# Mutating a minibinder against a MarR family regulator

The target is a bacterial MarR family EPS-associated transcriptional regulator.

Target sequence: MVPKEHSLQILKRLAADPKLSQRALAKELGISVGKTNYCLRALMEKGLVKTGNFRNSDNKLAYVYLLTPQGLEEKARLTVEFLKIKLSEYEALRAEIEELHQDAKAVALESPVEPIPSSLEKVASPQEQL

Starting minibinder sequence: SKEEYEEYAEELAELGKTISAEEAVQRLADFLKERGYNYTAKFLARVFNFFRSEGFSKEEAIKLLVLQFR

The predicted pose of the binder on its target:
């Protein structure tokens, strides 16, 4: 089974440049050429990608990978799915950063030798500063 | 170029405030045809409608649709 993240990455790159070779695609994804071949073959088996021909700069036919309409639909679906995942991860990270920021601020405010401008304590939470 | 698609996404989304979604999708189909893509307007409308069903506004769905090809 092809990981959904790899599926999206492959569909995304081929949508932008169907002339990418498997070697170039593997390099961009940071995975082996063998794994890239497996992923591409699986996508083609599902009808999301097809092979085609394109005239290159030497006026010769070159082998290309094209998204089918079904492939573009799947790309769109995966895009939204991963957007939701990444937004959730971002909000969790932001909450963690805010908690750490408040801890550091609380320690600084309890340090009588190093005065902190009182006007900053009301500035609303750091969330409102963002 | 990626910049070309980004610029067109903004232009088409702005135009989408005054033209129908069907017309906006047709314009995208024509834009893509000039660039070697041969997707029908009917198909592109399905992807547009998918984005709308996910809660994106008309203008946002237009931008997302164009950017699929960036």
């Amino acid at each position: 089974m092809v990981p959904k993240e790899h599926s999206l990455q492959i569909l995304k790159r081929l949508a932008a440049d169907p002339k990418l070779s498997q070697r170039a695609l593997a390099k961009e994804l940071g995975i082996s050429v063998g794994k890239t071949n497996y992923c591409l073959r699986a996508l083609m088996e599902k009808g999301l990608v097809k092979t085609g021909n394109f005239r290159n700069s030497d006026n010769k036919l070159a082998y290309v990978y094209l998204l089918t309409p079904q492939g573009l639909e799947e790309k769109a679906r995966l895009t939204v799915e991963f957007l939701k995942i990444k937004l959730s991860e971002y909000e969790a990270l932001r909450a963690e950063i805010e908690e750490l920021h408040q801890d550091a601020k609380a320690v600084a405010l309890e340090s009588p030798v190093e005065p902190i401008p009182s006007s900053l304590e009301k500035v609303a939470s750091p969330q409102e500063q963002l | 170029s990626k910049e070309e698609y980004e610029e067109y996404a903004e232009e088409l989304a702005e135009l989408g405030k005054t033209i129908s979604a069907e017309e906006a999708v047709q314009r995208l189909a024509d834009f893509l045809k000039e660039r070697g893509y041969n997707y029908t307007a009917k198909f592109l409308a399905r992807v547009f409608n998918f984005f709308r069903s996910e809660g994106f506004s008309k203008e946002e769905a237009i931008k997302l649709l164009v950017l699929q090809f960036r």

All structures and changes in binding described here are computed predictions, not measurements.

## Candidate 1: V25I

V25, in the binder's second helix, has no lasting contact with the target. How would V25I change the interaction?

Result: It likely wouldn't change it. I25 also stays clear of the target, so the extra methyl group presumably has little to add. The starting sequence remains the working design.

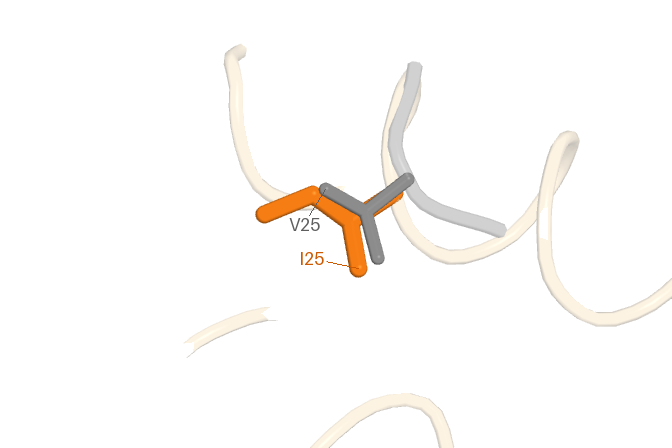
V25I, with the old side chain gray and the new one orange; target residues, blue in close-ups, are too distant to appear here. Dashes in these pictures mark polar contacts in a single prediction; the description keeps to bonds found in a majority of the models.

## Candidate 2: Y39V

Binder loop residue Y39 hydrogen-bonds to the backbone of target L67 and rests against target L72. Would Y39V be a gain or a loss for binding?

Result: A predicted loss, so Y39 stays. V39 keeps neither contact, probably because valine is too short to reach and has no polar group on its side chain.

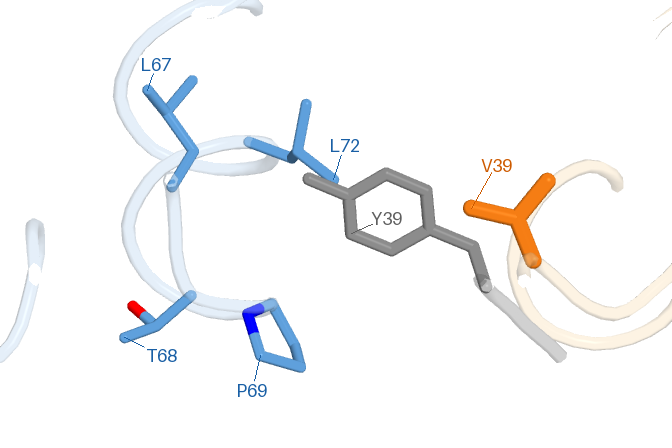
Y39V beside target L67, T68, P69 and L72.

## Candidate 3: E54Y

E54, in the binder's third helix, lies against target V80 and forms a salt bridge with target K84. Is the E54Y variant predicted to bind more strongly?

Result: No, it appears to bind far more weakly, and it is dropped. It cannot be placed reliably on the target. A plausible cause is that tyrosine offers no negative charge to pair with the lysine.

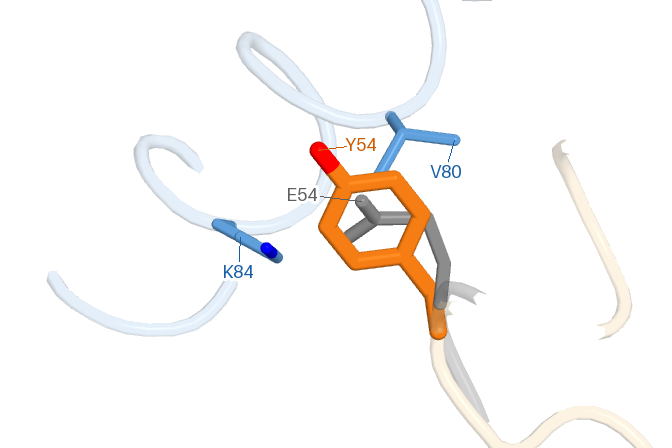
E54Y overlaid on the working design's pose, with target V80 and K84.

## Candidate 4: E54I

Isoleucine puts a branched hydrocarbon where binder E54 meets target V80 and K84. How does E54I change affinity?

Result: It probably lowers it sharply, and E54 is retained. The modelled complex is too uncertain to assign contacts. Isoleucine might suit a neighboring valine, but that apparently cannot make up for the salt bridge.

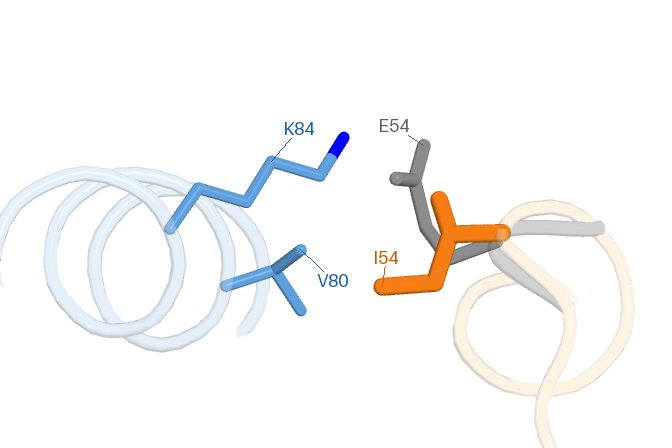
E54I superimposed on the working design's pose, near target V80 and K84.

## Candidate 5: F50L

F50, in the binder's third helix, covers A76, R77 and V80 on a target helix. Does F50L compromise binding?

Result: Yes, predicted binding is compromised, and F50 stays. No dependable arrangement of the complex emerges. Leucine is still hydrophobic, which suggests that this patch needs the breadth or flat shape of the ring.

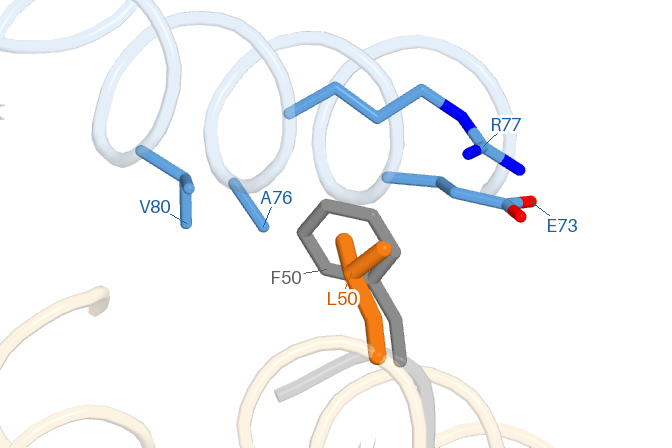
F50L with target E73, A76, R77 and V80.

## Candidate 6: F51L

The next binder residue, F51, sits against target A76 and V80. In terms of binding, is F51L an improvement or a regression over the working design?

Result: A large predicted regression, so it is set aside. The variant's position on the target is uncertain. The smaller leucine may leave a gap where the two adjacent phenylalanines fit against the target helix.

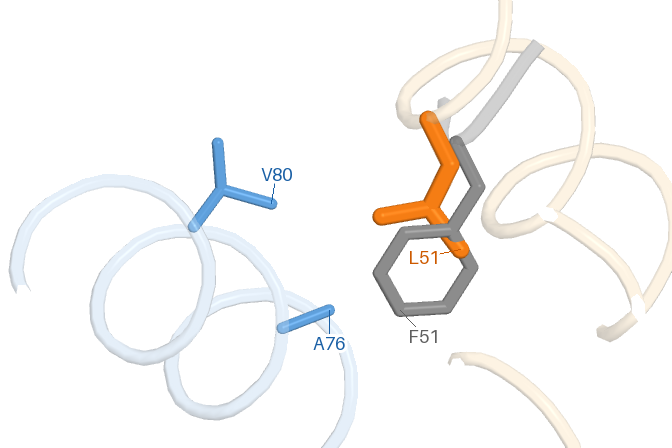
F51L next to target A76 and V80.

## Candidate 7: Q68R

Q68, in the binder's fourth helix, hydrogen-bonds to target K75 through both its backbone and its side chain. How would Q68R change the interaction?

Result: It is expected to weaken it greatly, and Q68 is kept. The prediction gives no trustworthy binding geometry. Arginine is longer and positively charged, so crowding or repulsion by the lysine could be responsible.

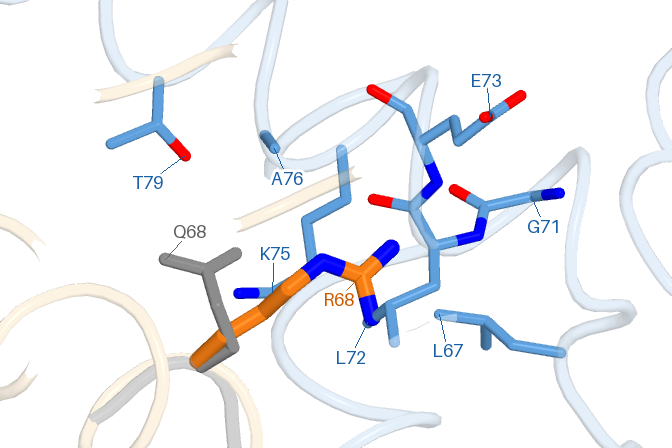
Q68R laid over the working design's pose, with target L67, G71, L72, E73, K75, A76 and T79.

## Candidate 8: E54D

Aspartate keeps the charge of binder E54, the partner of target V80 and K84, on a side chain one carbon shorter. Would E54D be a gain or a loss for binding?

Result: A heavy predicted loss, and the working design stands. No reliable complex is found. Charge alone seems insufficient, and glutamate's length may be what lets it reach both target residues.

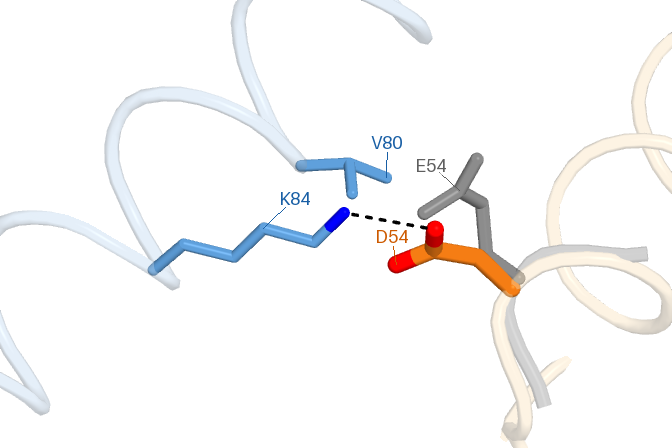
E54D alongside target V80 and K84.

## Candidate 9: F69Y

F69, in the binder's fourth helix, touches target L72. Tyrosine adds a hydroxyl to its ring. Is the F69Y variant predicted to bind more strongly?

Result: No, it appears to bind more weakly and is not kept. Y69 still touches target L72, so the contacts don't explain the drop. There may be a cost to putting a polar group in hydrophobic surroundings.

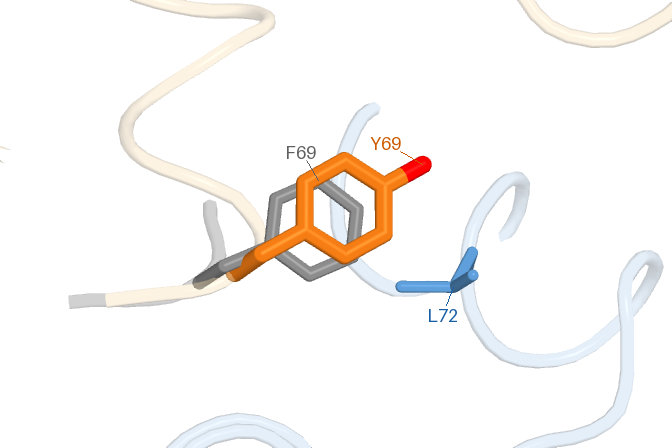
F69Y beside target L72.

## Candidate 10: E54F

This mutation places a nonpolar ring where binder E54 engages target V80 and K84. How does E54F change affinity?

Result: It probably lowers it a great deal, so E54 remains. The variant has no well-defined placement on the target. As with tyrosine and isoleucine, added hydrophobic surface seems a poor substitute for a well-positioned carboxylate.

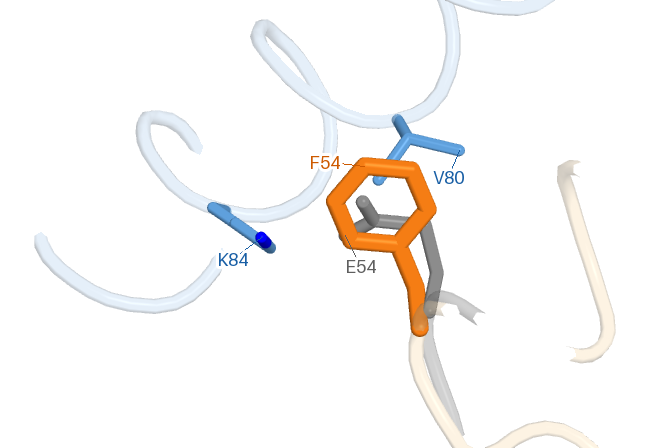
E54F overlaid on the working design's pose, beside target V80 and K84.

## Candidate 11: F56D

F56, in the loop after the binder's third helix, leans on target L83. Does F56D compromise binding?

Result: Yes, modelled binding is severely compromised, and the mutation is discarded. The new contacts cannot be read with confidence. A short, charged aspartate is probably a poor partner for the target's leucine.

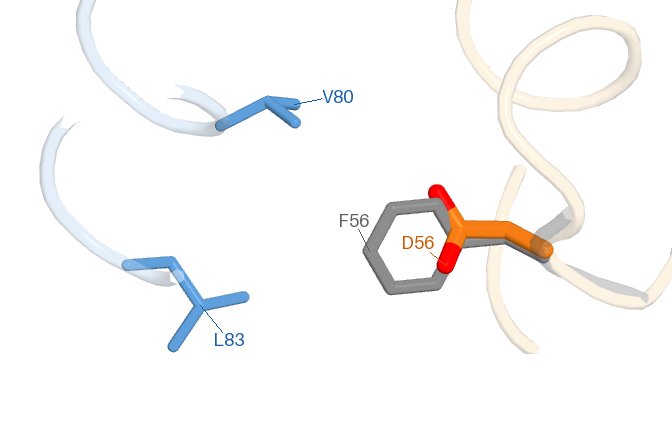
F56D superimposed on the working design's pose, with target V80 and L83.

## Candidate 12: F56H

Histidine offers a different aromatic ring where binder F56 meets target L83. For binding, is F56H an improvement or a regression over the working design?

Result: A large computed regression, again with no clear binding geometry, and F56 stays. Together with F56D, this suggests a need for hydrophobic bulk, either to meet the target or to support the binder's own loop.

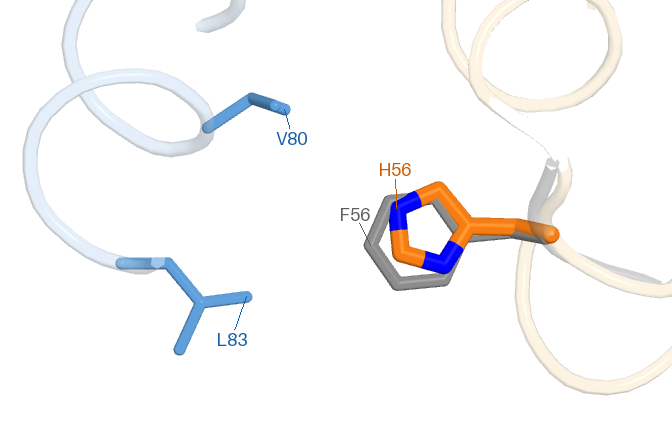
F56H laid over the working design's pose, near target V80 and L83.

## Candidate 13: N38D

N38 makes no persistent target contact, though it lies in a binder loop between Y37 and Y39, which both hydrogen-bond to the target's backbone. How would N38D change the interaction?

Result: It is predicted to strengthen it, and N38D joins the working design. D38 has no persistent target contact either, so direct contacts don't account for the gain. Aspartate might steady the loop or improve longer-range electrostatics.

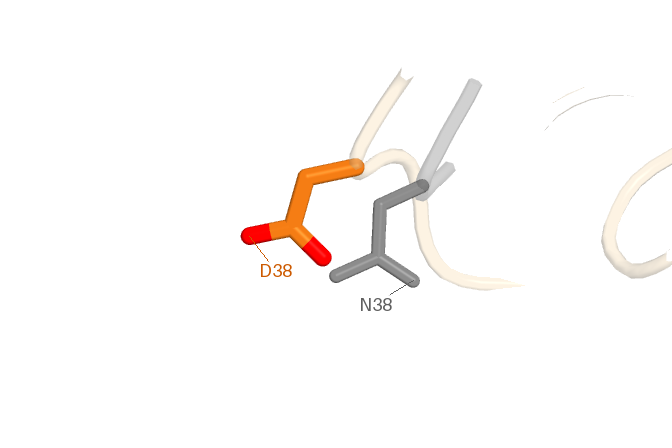
N38D, with no target residue near enough to be drawn.

## Candidate 14: Y8F

Y8, in the binder's first helix, has no regular contact with the target. Phenylalanine removes only its hydroxyl. Would Y8F be a gain or a loss for binding?

Result: A large predicted loss, so Y8 is retained. F8 does not engage the target either, leaving the result unexplained by contacts. The hydroxyl may help hold the binder's own fold in shape.

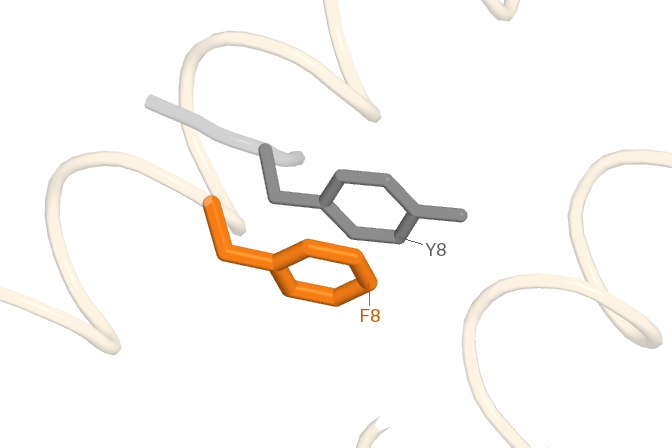
Y8F, with no target residue within drawing distance.

## Candidate 15: F51H

Binder F51 presses its ring against target A76 and V80. Is the F51H variant predicted to bind more strongly?

Result: No, it appears to bind much more weakly, and F51 stays. H51 only grazes those target residues. Since leucine also fares badly, the position seems to need both the size and the nonpolar character of phenylalanine.

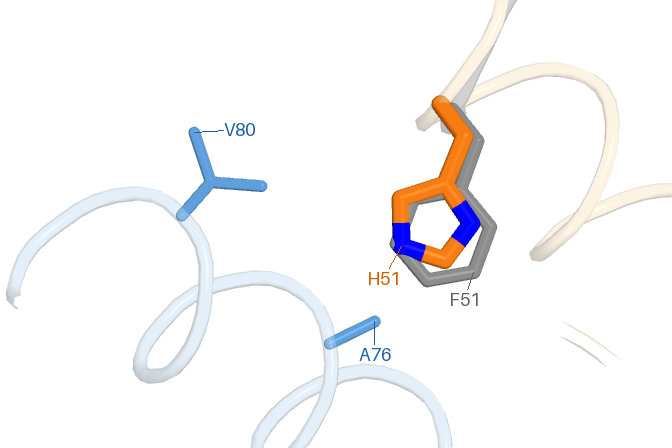
F51H with target A76 and V80.

## Candidate 16: T18E

T18, in the binder's first helix, makes no sustained contact with the target. How does T18E change affinity?

Result: It probably leaves it unchanged, and the mutation is not carried forward. E18 finds no target partner, and its charge is presumably accommodated by solvent.

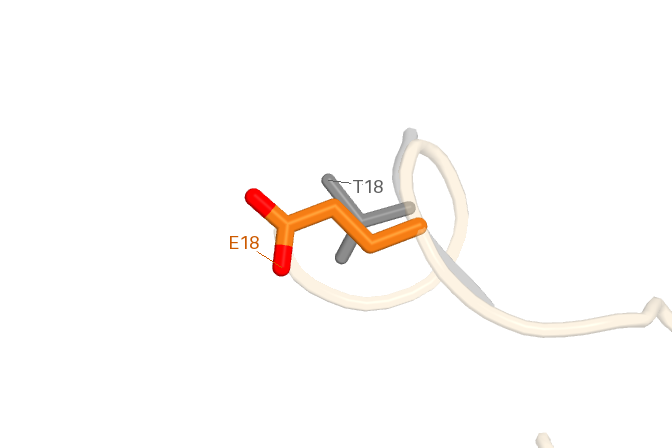
T18E, with no target residue close enough to show.

## Candidate 17: E54D

Aspartate is now tried in the working design that carries D38, where binder E54 still touches target V80 and pairs with target K84. Does E54D compromise binding here?

Result: Yes, predicted binding is badly compromised, and E54 is kept. D54 preserves the salt bridge but loses target V80, and binder F43 loses its contact with target E73. This supports the inference that reach matters as well as charge: the shorter side chain may shift how the whole helix sits.

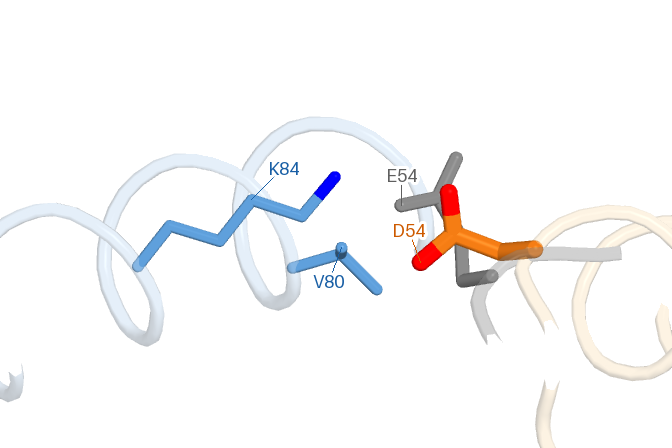
E54D near target V80 and K84.

## Candidate 18: F43E

F43, in the binder's third helix, lies across target P69, L72 and E73. In terms of binding, is F43E an improvement or a regression over the working design?

Result: A large predicted improvement, and F43E enters the working design. E43 touches only target P69, but other binder residues gain contacts: R46 now lies against target E73, its salt-bridge partner, and V47 meets target L72 and E73. Removing the bulky ring may let the helices settle closer together. Whether the new charge also helps is unclear.

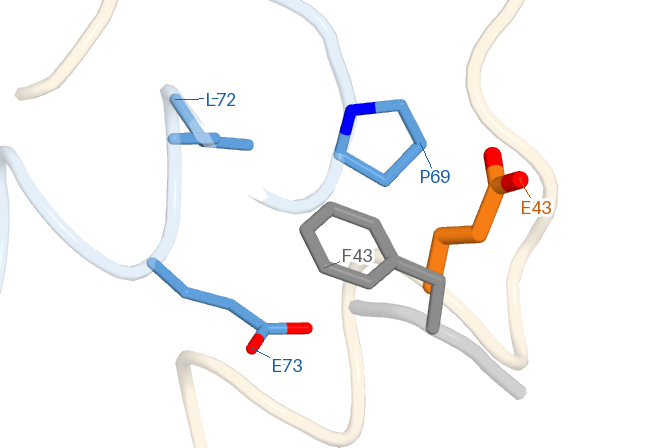
F43E beside target P69, L72 and E73.

## Candidate 19: Y39K

Binder Y39 bonds to the backbone of target L67 and rests on target L72. Lysine is a long, flexible hydrogen-bond donor. How would Y39K change the interaction?

Result: It is expected to weaken it greatly, so Y39 stays. K39 keeps the hydrogen bond but loses target L72. Binder Y37 also comes away from target P18 and F54, and binder R46 no longer packs against target E73. Taken with Y39V, this suggests that the tyrosine ring helps seat the whole loop.

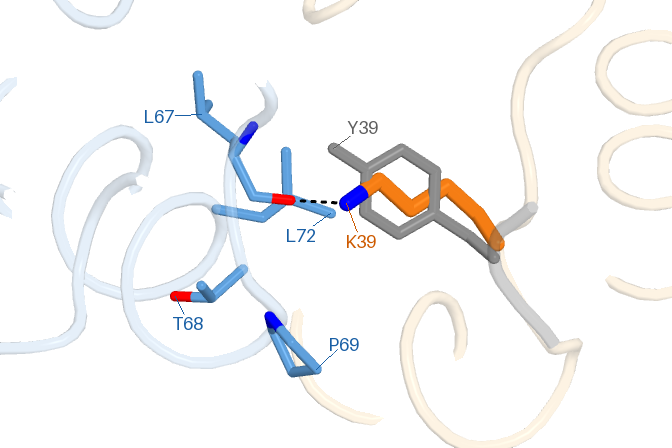
Y39K with target L67, T68, P69 and L72.

## The final design and what this target wants

The best design overall carries N38D and F43E, and it is predicted to bind far better than the starting sequence, with a confidently modelled interface.

Final sequence: SKEEYEEYAEELAELGKTISAEEAVQRLADFLKERGYDYTAKELARVFNFFRSEGFSKEEAIKLLVLQFR

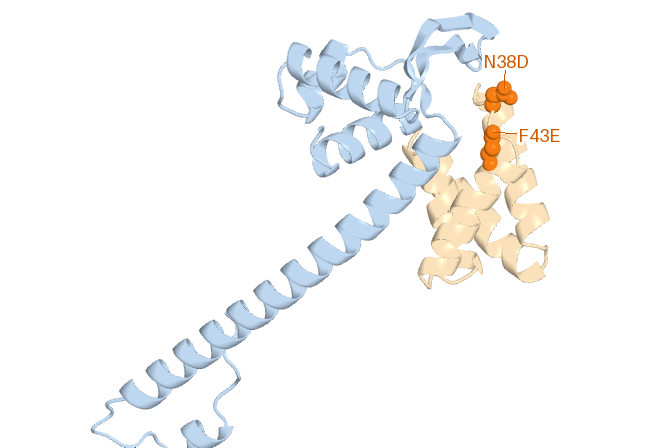
The final complex, with the target pale blue, the binder pale orange, and the side chains changed by N38D and F43E as orange spheres.

The predictions favor a binder that covers the target's hydrophobic helical stripe of L72, A76 and V80. Phenylalanines at binder positions 50 and 51 cover the alanine and valine, while binder Y39, V47 and F69 gather around the leucine. Phenylalanine is also preferred at binder position 56, although its initial contact with target L83 is not a steady feature of the final model.

Around that stripe, the models favor polar partners of suitable length and charge: binder E54 for target K84, binder R46 for target E73, and binder Q68 for target K75. Binder Y37 and Y39 combine packing with hydrogen bonds to the target backbone at A15 and L67, respectively. Aspartate is favored over asparagine at binder position 38, and glutamate over phenylalanine at 43, where a side chain that touches less of the target appears to let its neighbors touch more.

On the binder, the predictions argue against smaller or more polar replacements for F50, F51 and F56, a hydroxyl on F69, shortening or neutralizing E54, arginine at 68, and losing the ring at 39. They also favor keeping Y8, even though it has no steady contact with the target.